# Nanobody replacements against a YtoQ family protein

The target is a YtoQ family protein: MWTSIRRFASSATPQRQWTVYLSGEIHSPWRAELAEAVSHLPVTLTGPNDDHALSDDAGAMIYGAVPTRPHWDSLGARLNGLRTTTNLKEADLVVVKFGEKYRQWNAAFEAGYASALNIPIITIHPPNLSHMLKEVNAHATMAVDSVEKVAAALDYTINGTEPAAPKDWTPSEDIWGKGNPNPGGK

The starting binder is a nanobody, numbered sequentially along its chain: EVQLVESGGGVVQPGGSLRLSCAASGFRVSDENMYWYRQAAGIERELIASISTDGDIYYVDSVKGRFTISRDNSENTMYLQMNSLRAEDTGLYYCTALLSDPDSRGRNPFKLYWGQGTLVTVSS

A model of the two together, with the target as the first chain:
């Protein structure tokens, strides 16, 4: 019986690859920033951003000529929806960035779908969007304002790496019935 | 096949200017998000400028107003015009692009592709 414990302790488990689906805003370099920030982690980034022109036209190319531009858009959206659904189901984590210039509706839809699939969600947005995103964030594991915080969360989750404490951080004790030693944002 | 080849680095005095070029092959610079990174000795690489497919441009605060990112679709080349150079601008400058990584069917991963870098030295 102790032999089973010894054999268990001698095994090395290969580190599995985490699939992280990136959704949301396209007008900032956040996808590149996140790709760099997680480059040391066993993380594969995925998302619907292969080729905007090809993605928009895919349905029409398969069906051939279509009657109108809105019909064209609808066919592309349905096919991209199938592809997006497949990619979301394979994700370990969905990261959704909300910005001021991008159409937020598709990002919010993908967040809601990930939530329905019980896939963890981290949102990235500036604090001034918190009220507008409160229902989305209610379904998220975290809401952060930077890609570095996503990378820190992944490093902790995957490797157990303790996040670096902020400057002048006071370690928490059991704070039930005590004041917050690190007052700040909400 | 994807290639990113930087050029235009060199030694320059403080206050001087350099223009970096990034010749791309295997994709169109107009169709992809592209970035400049820099790495000073002993420091992690940092993104300093980007240009999106929609023409949105980003700069970090330390280079804003001094550096200009642009691209020339006919030459399939991205540029970084660096003016008012300072000693802290010294480092290895990388051209990068965020591209789909062709792989097995049903998957669409993307990753950041890197050039080899071009050295910029700002010294008196």

All structures and effects on binding described here are computed predictions, not laboratory measurements.

## Leu98Phe + Phe110Arg

Would Leu98Phe + Phe110Arg compromise the binder's hold on the target?

Yes, the predicted hold is far weaker, so the starting design remains the reference for comparison. In its CDR3 loop, Leu98 rests against target Arg31, while Phe110 contacts target Leu22, Leu45 and Thr46 and forms a backbone hydrogen bond with Leu45. The mutant cannot be placed reliably. A charge may suit those leucines poorly, but either replacement could be responsible.

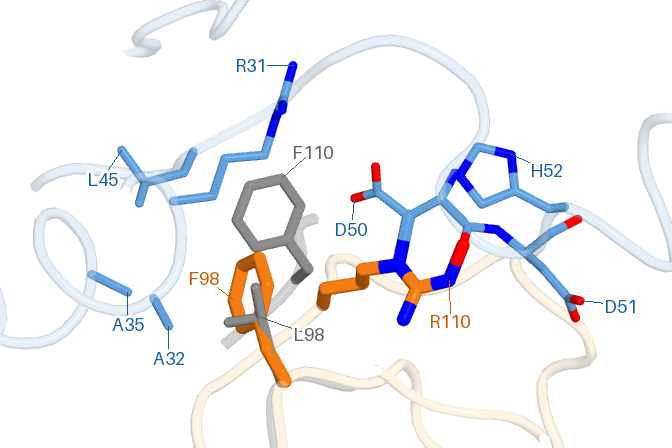
Leu98Phe + Phe110Arg near target Arg31, Ala32 and Leu45, with old side chains gray, new ones orange and target residues blue. Here and below, any dashes link polar atoms that lie close in one sampled model; a bond that most other predictions lack is treated as absent in the text.

## Pro102Ile

How does the Pro102Ile mutant bind compared with the reference?

It is predicted to bind more tightly and becomes the reference. Pro102 in CDR3 has no lasting contact, whereas isoleucine grazes target Arg83, and binder Arg107 now meets target Thr46. Removing proline's backbone constraint may let the loop settle more favorably.

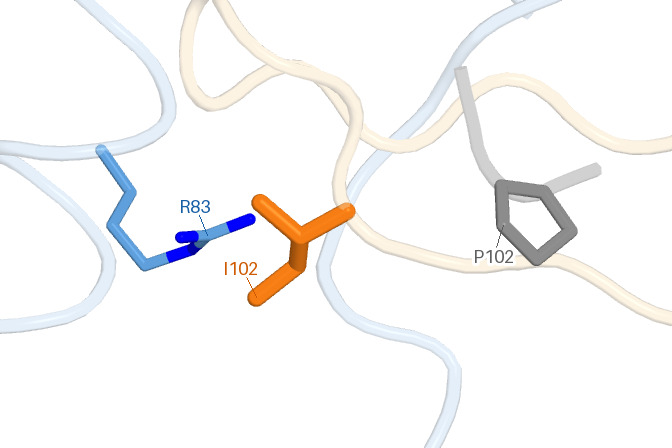
Pro102Ile beside target Arg83, with the old binder overlaid on the new pose.

## Ser52Phe + Phe110Met

Does Ser52Phe + Phe110Met undermine what the reference does well?

No, predicted binding improves, and both replacements carry forward. Unlike serine, Phe52 in CDR2 lies against target His27 and Ser28, and binder Asp54 gains a hydrogen bond to that histidine. Met110 keeps the contacts phenylalanine makes there. The new aromatic surface plausibly helps, although neither replacement is tested alone.

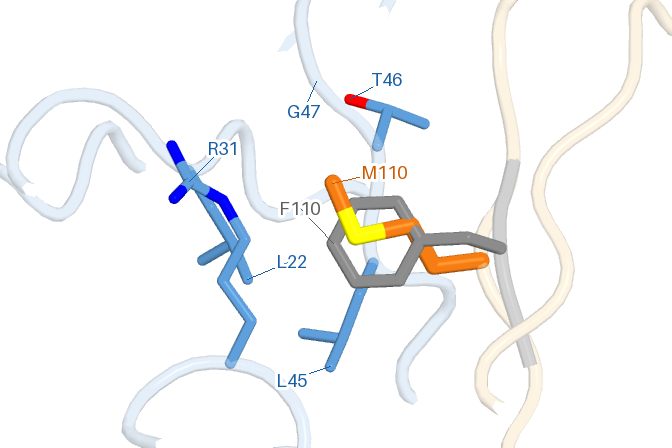
Phe110Met among target Leu22, Arg31, Leu45, Thr46 and Gly47.

## Asp31Asn + Ser100Thr

Does binding get worse or better with Asp31Asn + Ser100Thr?

Better, most likely, and this mutant becomes the reference. Neither new residue touches the target steadily, though Ser100 had brushed target Asp50. Elsewhere, the backbone of binder Asn108 gains a hydrogen bond to target Asn87, and Met110 reaches target Gly47, while Asn108 releases target Arg83 and Leu112 eases off target Glu36. The benefit appears indirect.

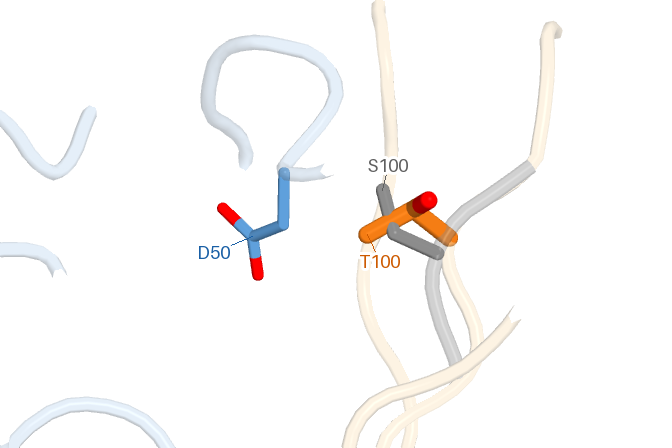
Ser100Thr near target Asp50.

## Tyr35Asp + Phe52Gln

Would Tyr35Asp + Phe52Gln loosen the binder's hold?

Yes, it likely would, and the reference stays. Tyr35 in CDR1 covers target Pro29 and Ala32, which aspartate hardly reaches. Gln52 still contacts target His27 and Ser28, but binder Asn108 loses its hydrogen bonds to target Asn87. A short, charged side chain probably suits the nonpolar proline and alanine poorly, though the glutamine may also contribute.

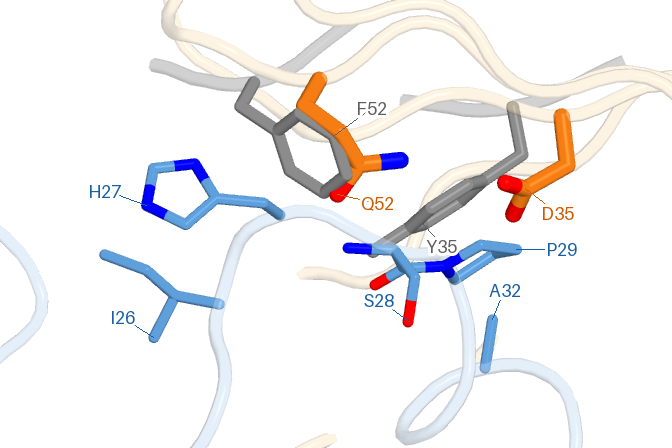
Tyr35Asp + Phe52Gln near target His27, Ser28, Pro29 and Ala32.

## Phe52Trp + Thr53Val

How does Phe52Trp + Thr53Val compare with the reference?

It is expected to bind more weakly and is dropped. Trp52 adds contact with target Pro29 and a hydrogen bond to the backbone of target Ile26. Valine, lacking threonine's hydroxyl, loses the bond from position 53 to the backbone of target Asp50. That loss may outweigh the gains, or the larger ring may carry its own cost.

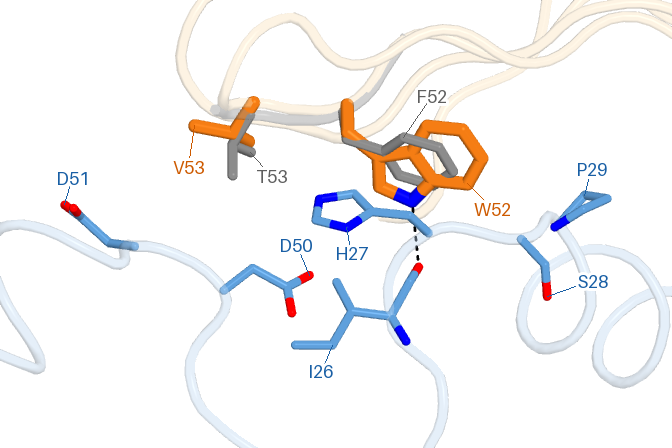
Phe52Trp + Thr53Val near target Ile26, His27, Pro29 and Asp50.

## Pro109Val

Does Pro109Val undermine the reference's grip?

No, it roughly keeps pace in the prediction, but is not adopted. Binder Pro109 skims target Thr44, Leu45 and Thr46, while valine settles on Thr44. Nearby, binder Asn108 trades a hydrogen bond to target Asn87 for one to the backbone of target Gly47. Such exchanges seem to cancel.

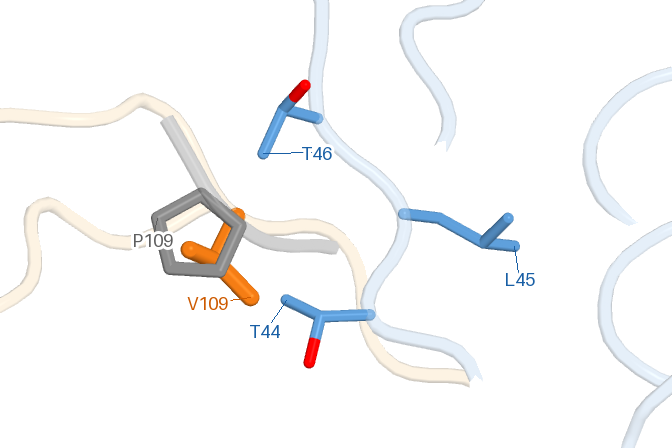
Pro109Val beside target Thr44, Leu45 and Thr46.

## Ser104Gly

Is binding worse or better with Ser104Gly?

Worse, most likely, so serine stays. Neither residue has a stable target contact, yet the surrounding loop changes: Arg105 loses its salt bridge to target Glu90, Arg107 leaves target Thr46, and the Asn108 backbone releases target Asn87. Despite new contacts elsewhere, glycine's flexibility may unsettle CDR3.

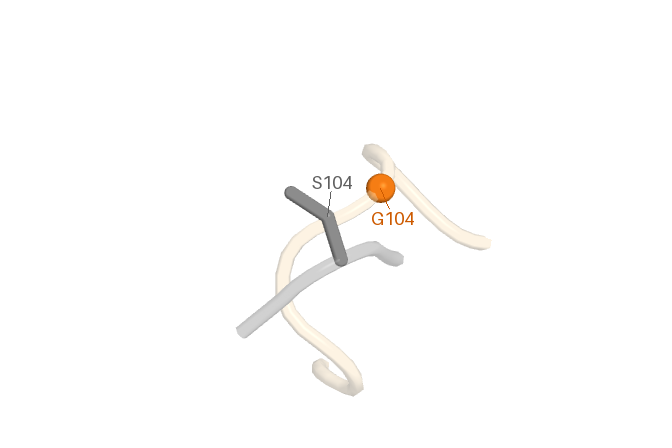
Ser104Gly, with no target residue close enough to draw.

## Pro109Val + Met110Leu

Would Pro109Val + Met110Leu compromise the hold?

Probably not; it stays about the same, and the reference is kept. Val109 again meets target Thr44. Leu110 retains the backbone bond to target Leu45 but misses target Leu22 and Gly47. New hydrogen bonds, from binder Thr100 to target Asp50 and from the binder's Gly106 backbone to target Arg83, may compensate.

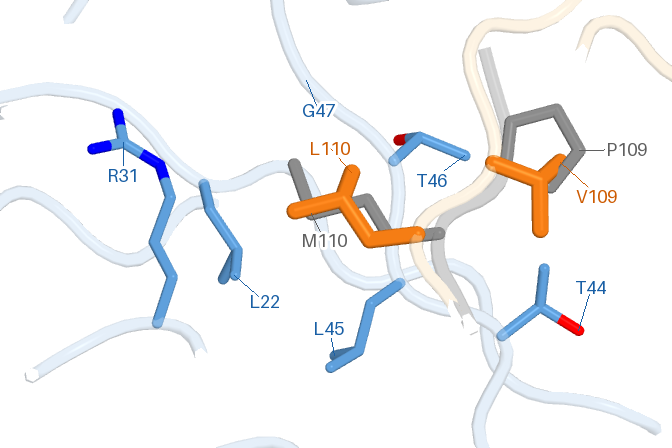
Pro109Val + Met110Leu near target Leu22, Thr44, Leu45 and Gly47.

## Met110Leu

How does the mutant with Met110Leu alone bind?

It is predicted to bind more weakly than the reference, so methionine stays. Leucine keeps target Leu22 and Leu45 but loses Arg31, Thr46 and Gly47, and binder Asn108 no longer bonds to target Asn87. Unbranched methionine may fit this surface better. Val109 apparently offsets leucine's cost in the previous mutant, so neighboring replacements need not add up simply.

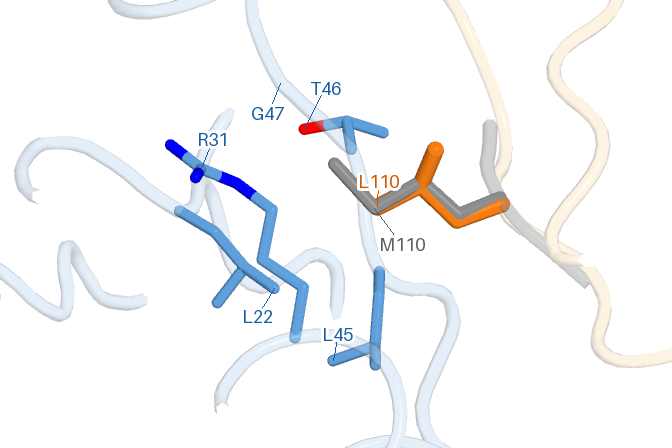
Met110Leu among target Leu22, Arg31, Leu45, Thr46 and Gly47.

## Phe52Val + Met110Tyr

Does Phe52Val + Met110Tyr undermine what the reference achieves?

Yes, predicted binding is far worse, and neither is kept. Val52 only grazes target Ile26 and His27. Tyr110 preserves methionine's contacts and adds a hydrogen bond to target Arg31, but binder Asn108 loses its bonds to target Asn87. Lost packing at 52, a loop displaced by tyrosine, or both could explain the drop.

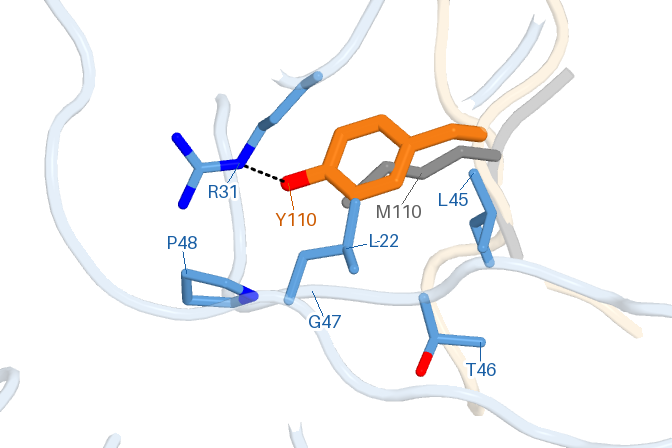
Met110Tyr among target Leu22, Arg31, Leu45 and Gly47.

## Thr53Ala + Arg107His

Does Thr53Ala + Arg107His make binding worse or better?

Most likely worse, leaving the reference in place. Ala53 cannot supply the hydroxyl that bonds to target Asp50. His107 hydrogen-bonds to target Glu90 but gives up arginine's reach to target Thr19 and Thr46. Binder Arg105 also loses its salt bridge, and Asn108 its bonds to target Asn87. Both loops lose polar contacts, so either replacement may matter.

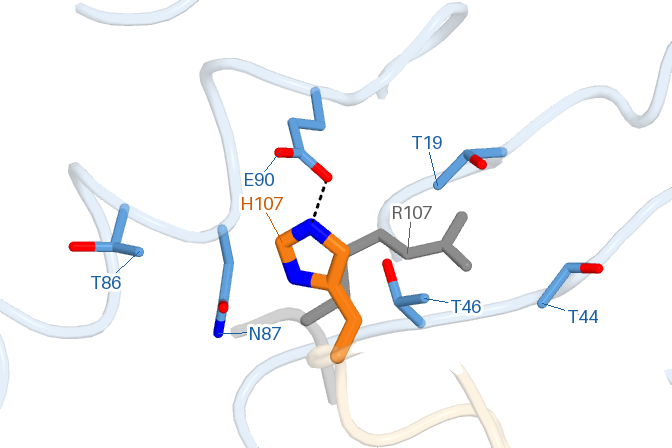
Arg107His near target Thr19, Thr46, Asn87 and Glu90.

## Ile57Thr

Would Ile57Thr weaken the binder's hold?

Unlikely; the modelled hold is about the same, and isoleucine stays. Neither side chain at this CDR2 position engages the target consistently, which probably explains the tolerance.

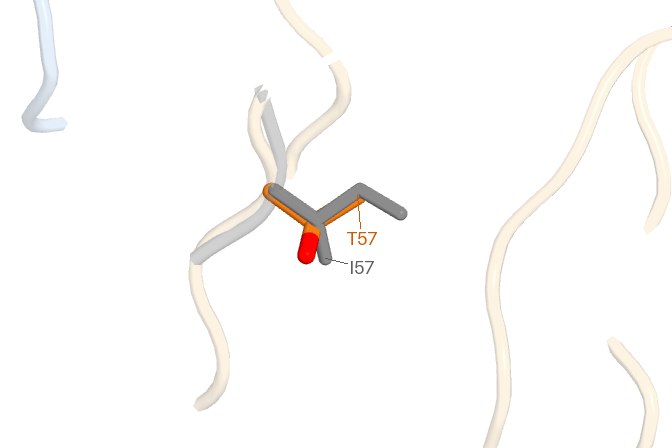
Ile57Thr, with no target residue near enough to show.

## Asp54Ser

How does the Asp54Ser mutant bind relative to the reference?

It is expected to bind about equally and is not carried forward. Serine gives up aspartate's packing and hydrogen bond with target His27. Binder Asp56 forms a hydrogen bond to that histidine instead, and Phe52 reaches target Pro29, perhaps covering the loss.

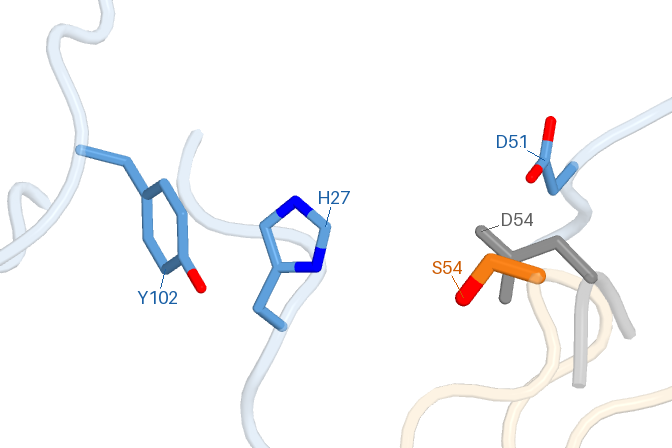
Asp54Ser near target His27, Asp51 and Tyr102.

## Asp54Leu + Leu112Trp

Does Asp54Leu + Leu112Trp undercut the reference's strengths?

Yes, severely in the prediction, and both are discarded. Leu54 touches target His27 without a hydrogen bond, and binder Asp56 again steps in. Trp112 presses on target Ala32 and Ala35, which leucine only skims, while binder Trp114 loses target Glu36 and Met110 loses target Gly47. Since position 54 tolerates serine, crowding at 112 is a plausible but unproven cause.

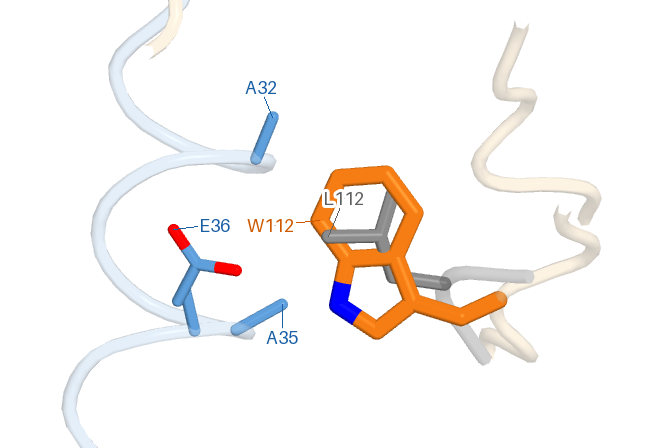
Leu112Trp beside target Ala32, Ala35 and Glu36.

## Tyr35Val + Tyr58His

Is binding better or worse with Tyr35Val + Tyr58His?

Probably worse, so both tyrosines stay. Val35 loses target Pro29 and scarcely reaches target Ala32, while His58 maintains tyrosine's contact with Pro29. Like the aspartate mutant, this suggests that position 35 needs a large side chain, though neither mutant isolates it.

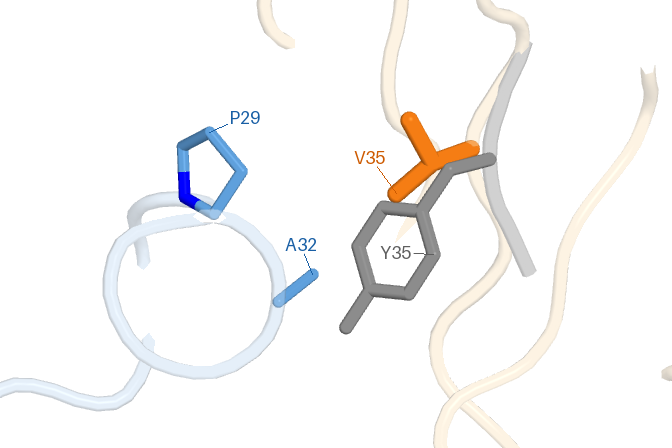
Tyr35Val beside target Pro29 and Ala32.

## Leu98Ile

Would Leu98Ile compromise the hold on the target?

Yes, it likely would, and leucine stays. Isoleucine keeps the contact with target Arg31 and adds target Ala32, so the contacts do not explain the decline.

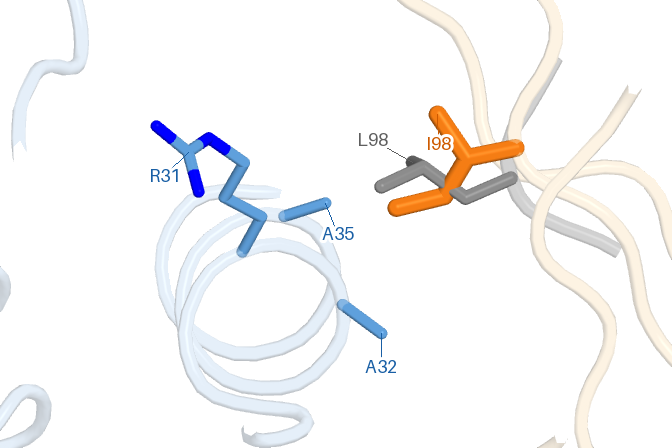
Leu98Ile beside target Arg31, Ala32 and Ala35.

## Asp31Asn + Ser52Phe + Ser100Thr + Pro102Ile + Phe110Met

The best design carries these replacements, has a confidently modelled interface and is predicted to bind far better than the start: EVQLVESGGGVVQPGGSLRLSCAASGFRVSNENMYWYRQAAGIERELIASIFTDGDIYYVDSVKGRFTISRDNSENTMYLQMNSLRAEDTGLYYCTALLTDIDSRGRNPMKLYWGQGTLVTVSS

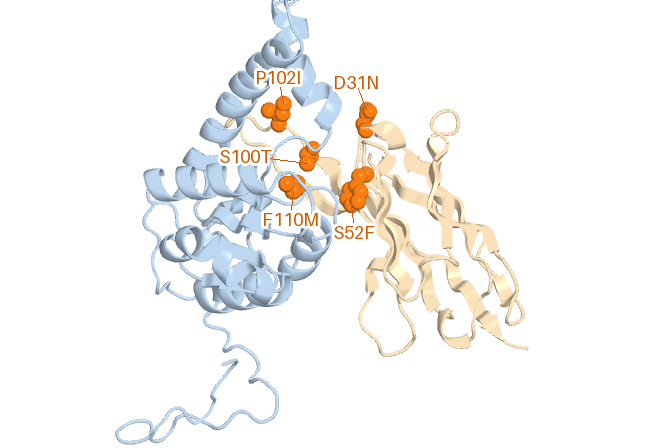
The final complex, with the target pale blue, the binder pale orange and the replaced side chains as orange spheres.

The predictions favor aromatic binder residues along the target's His27 to Ala32 stretch: Tyr35, Phe52 and Tyr58. Beside them, they favor a hydroxyl at binder position 53 for the backbone of target Asp50, and leucine at 98 against target Arg31. The binder's framework residues Tyr37, Arg45 and Trp114, never varied, meet target Glu36.

In CDR3, the favored arrangement has flexible, nonpolar Met110 against target Leu22 and Leu45, long basic side chains at 105 and 107 near target Glu90, and the Asn108 backbone bonded to target Asn87. Every mutant that loses this last bond fares worse.

Binder positions 54, 57 and 109 tolerate some change. The predictions argue against glycine at 104, isoleucine at 98 and leucine alone at 110. Less certainly, because the evidence comes from paired replacements, they disfavor small residues at 35 or 52, losing the hydroxyl at 53, arginine or tyrosine at 110, and tryptophan at 112.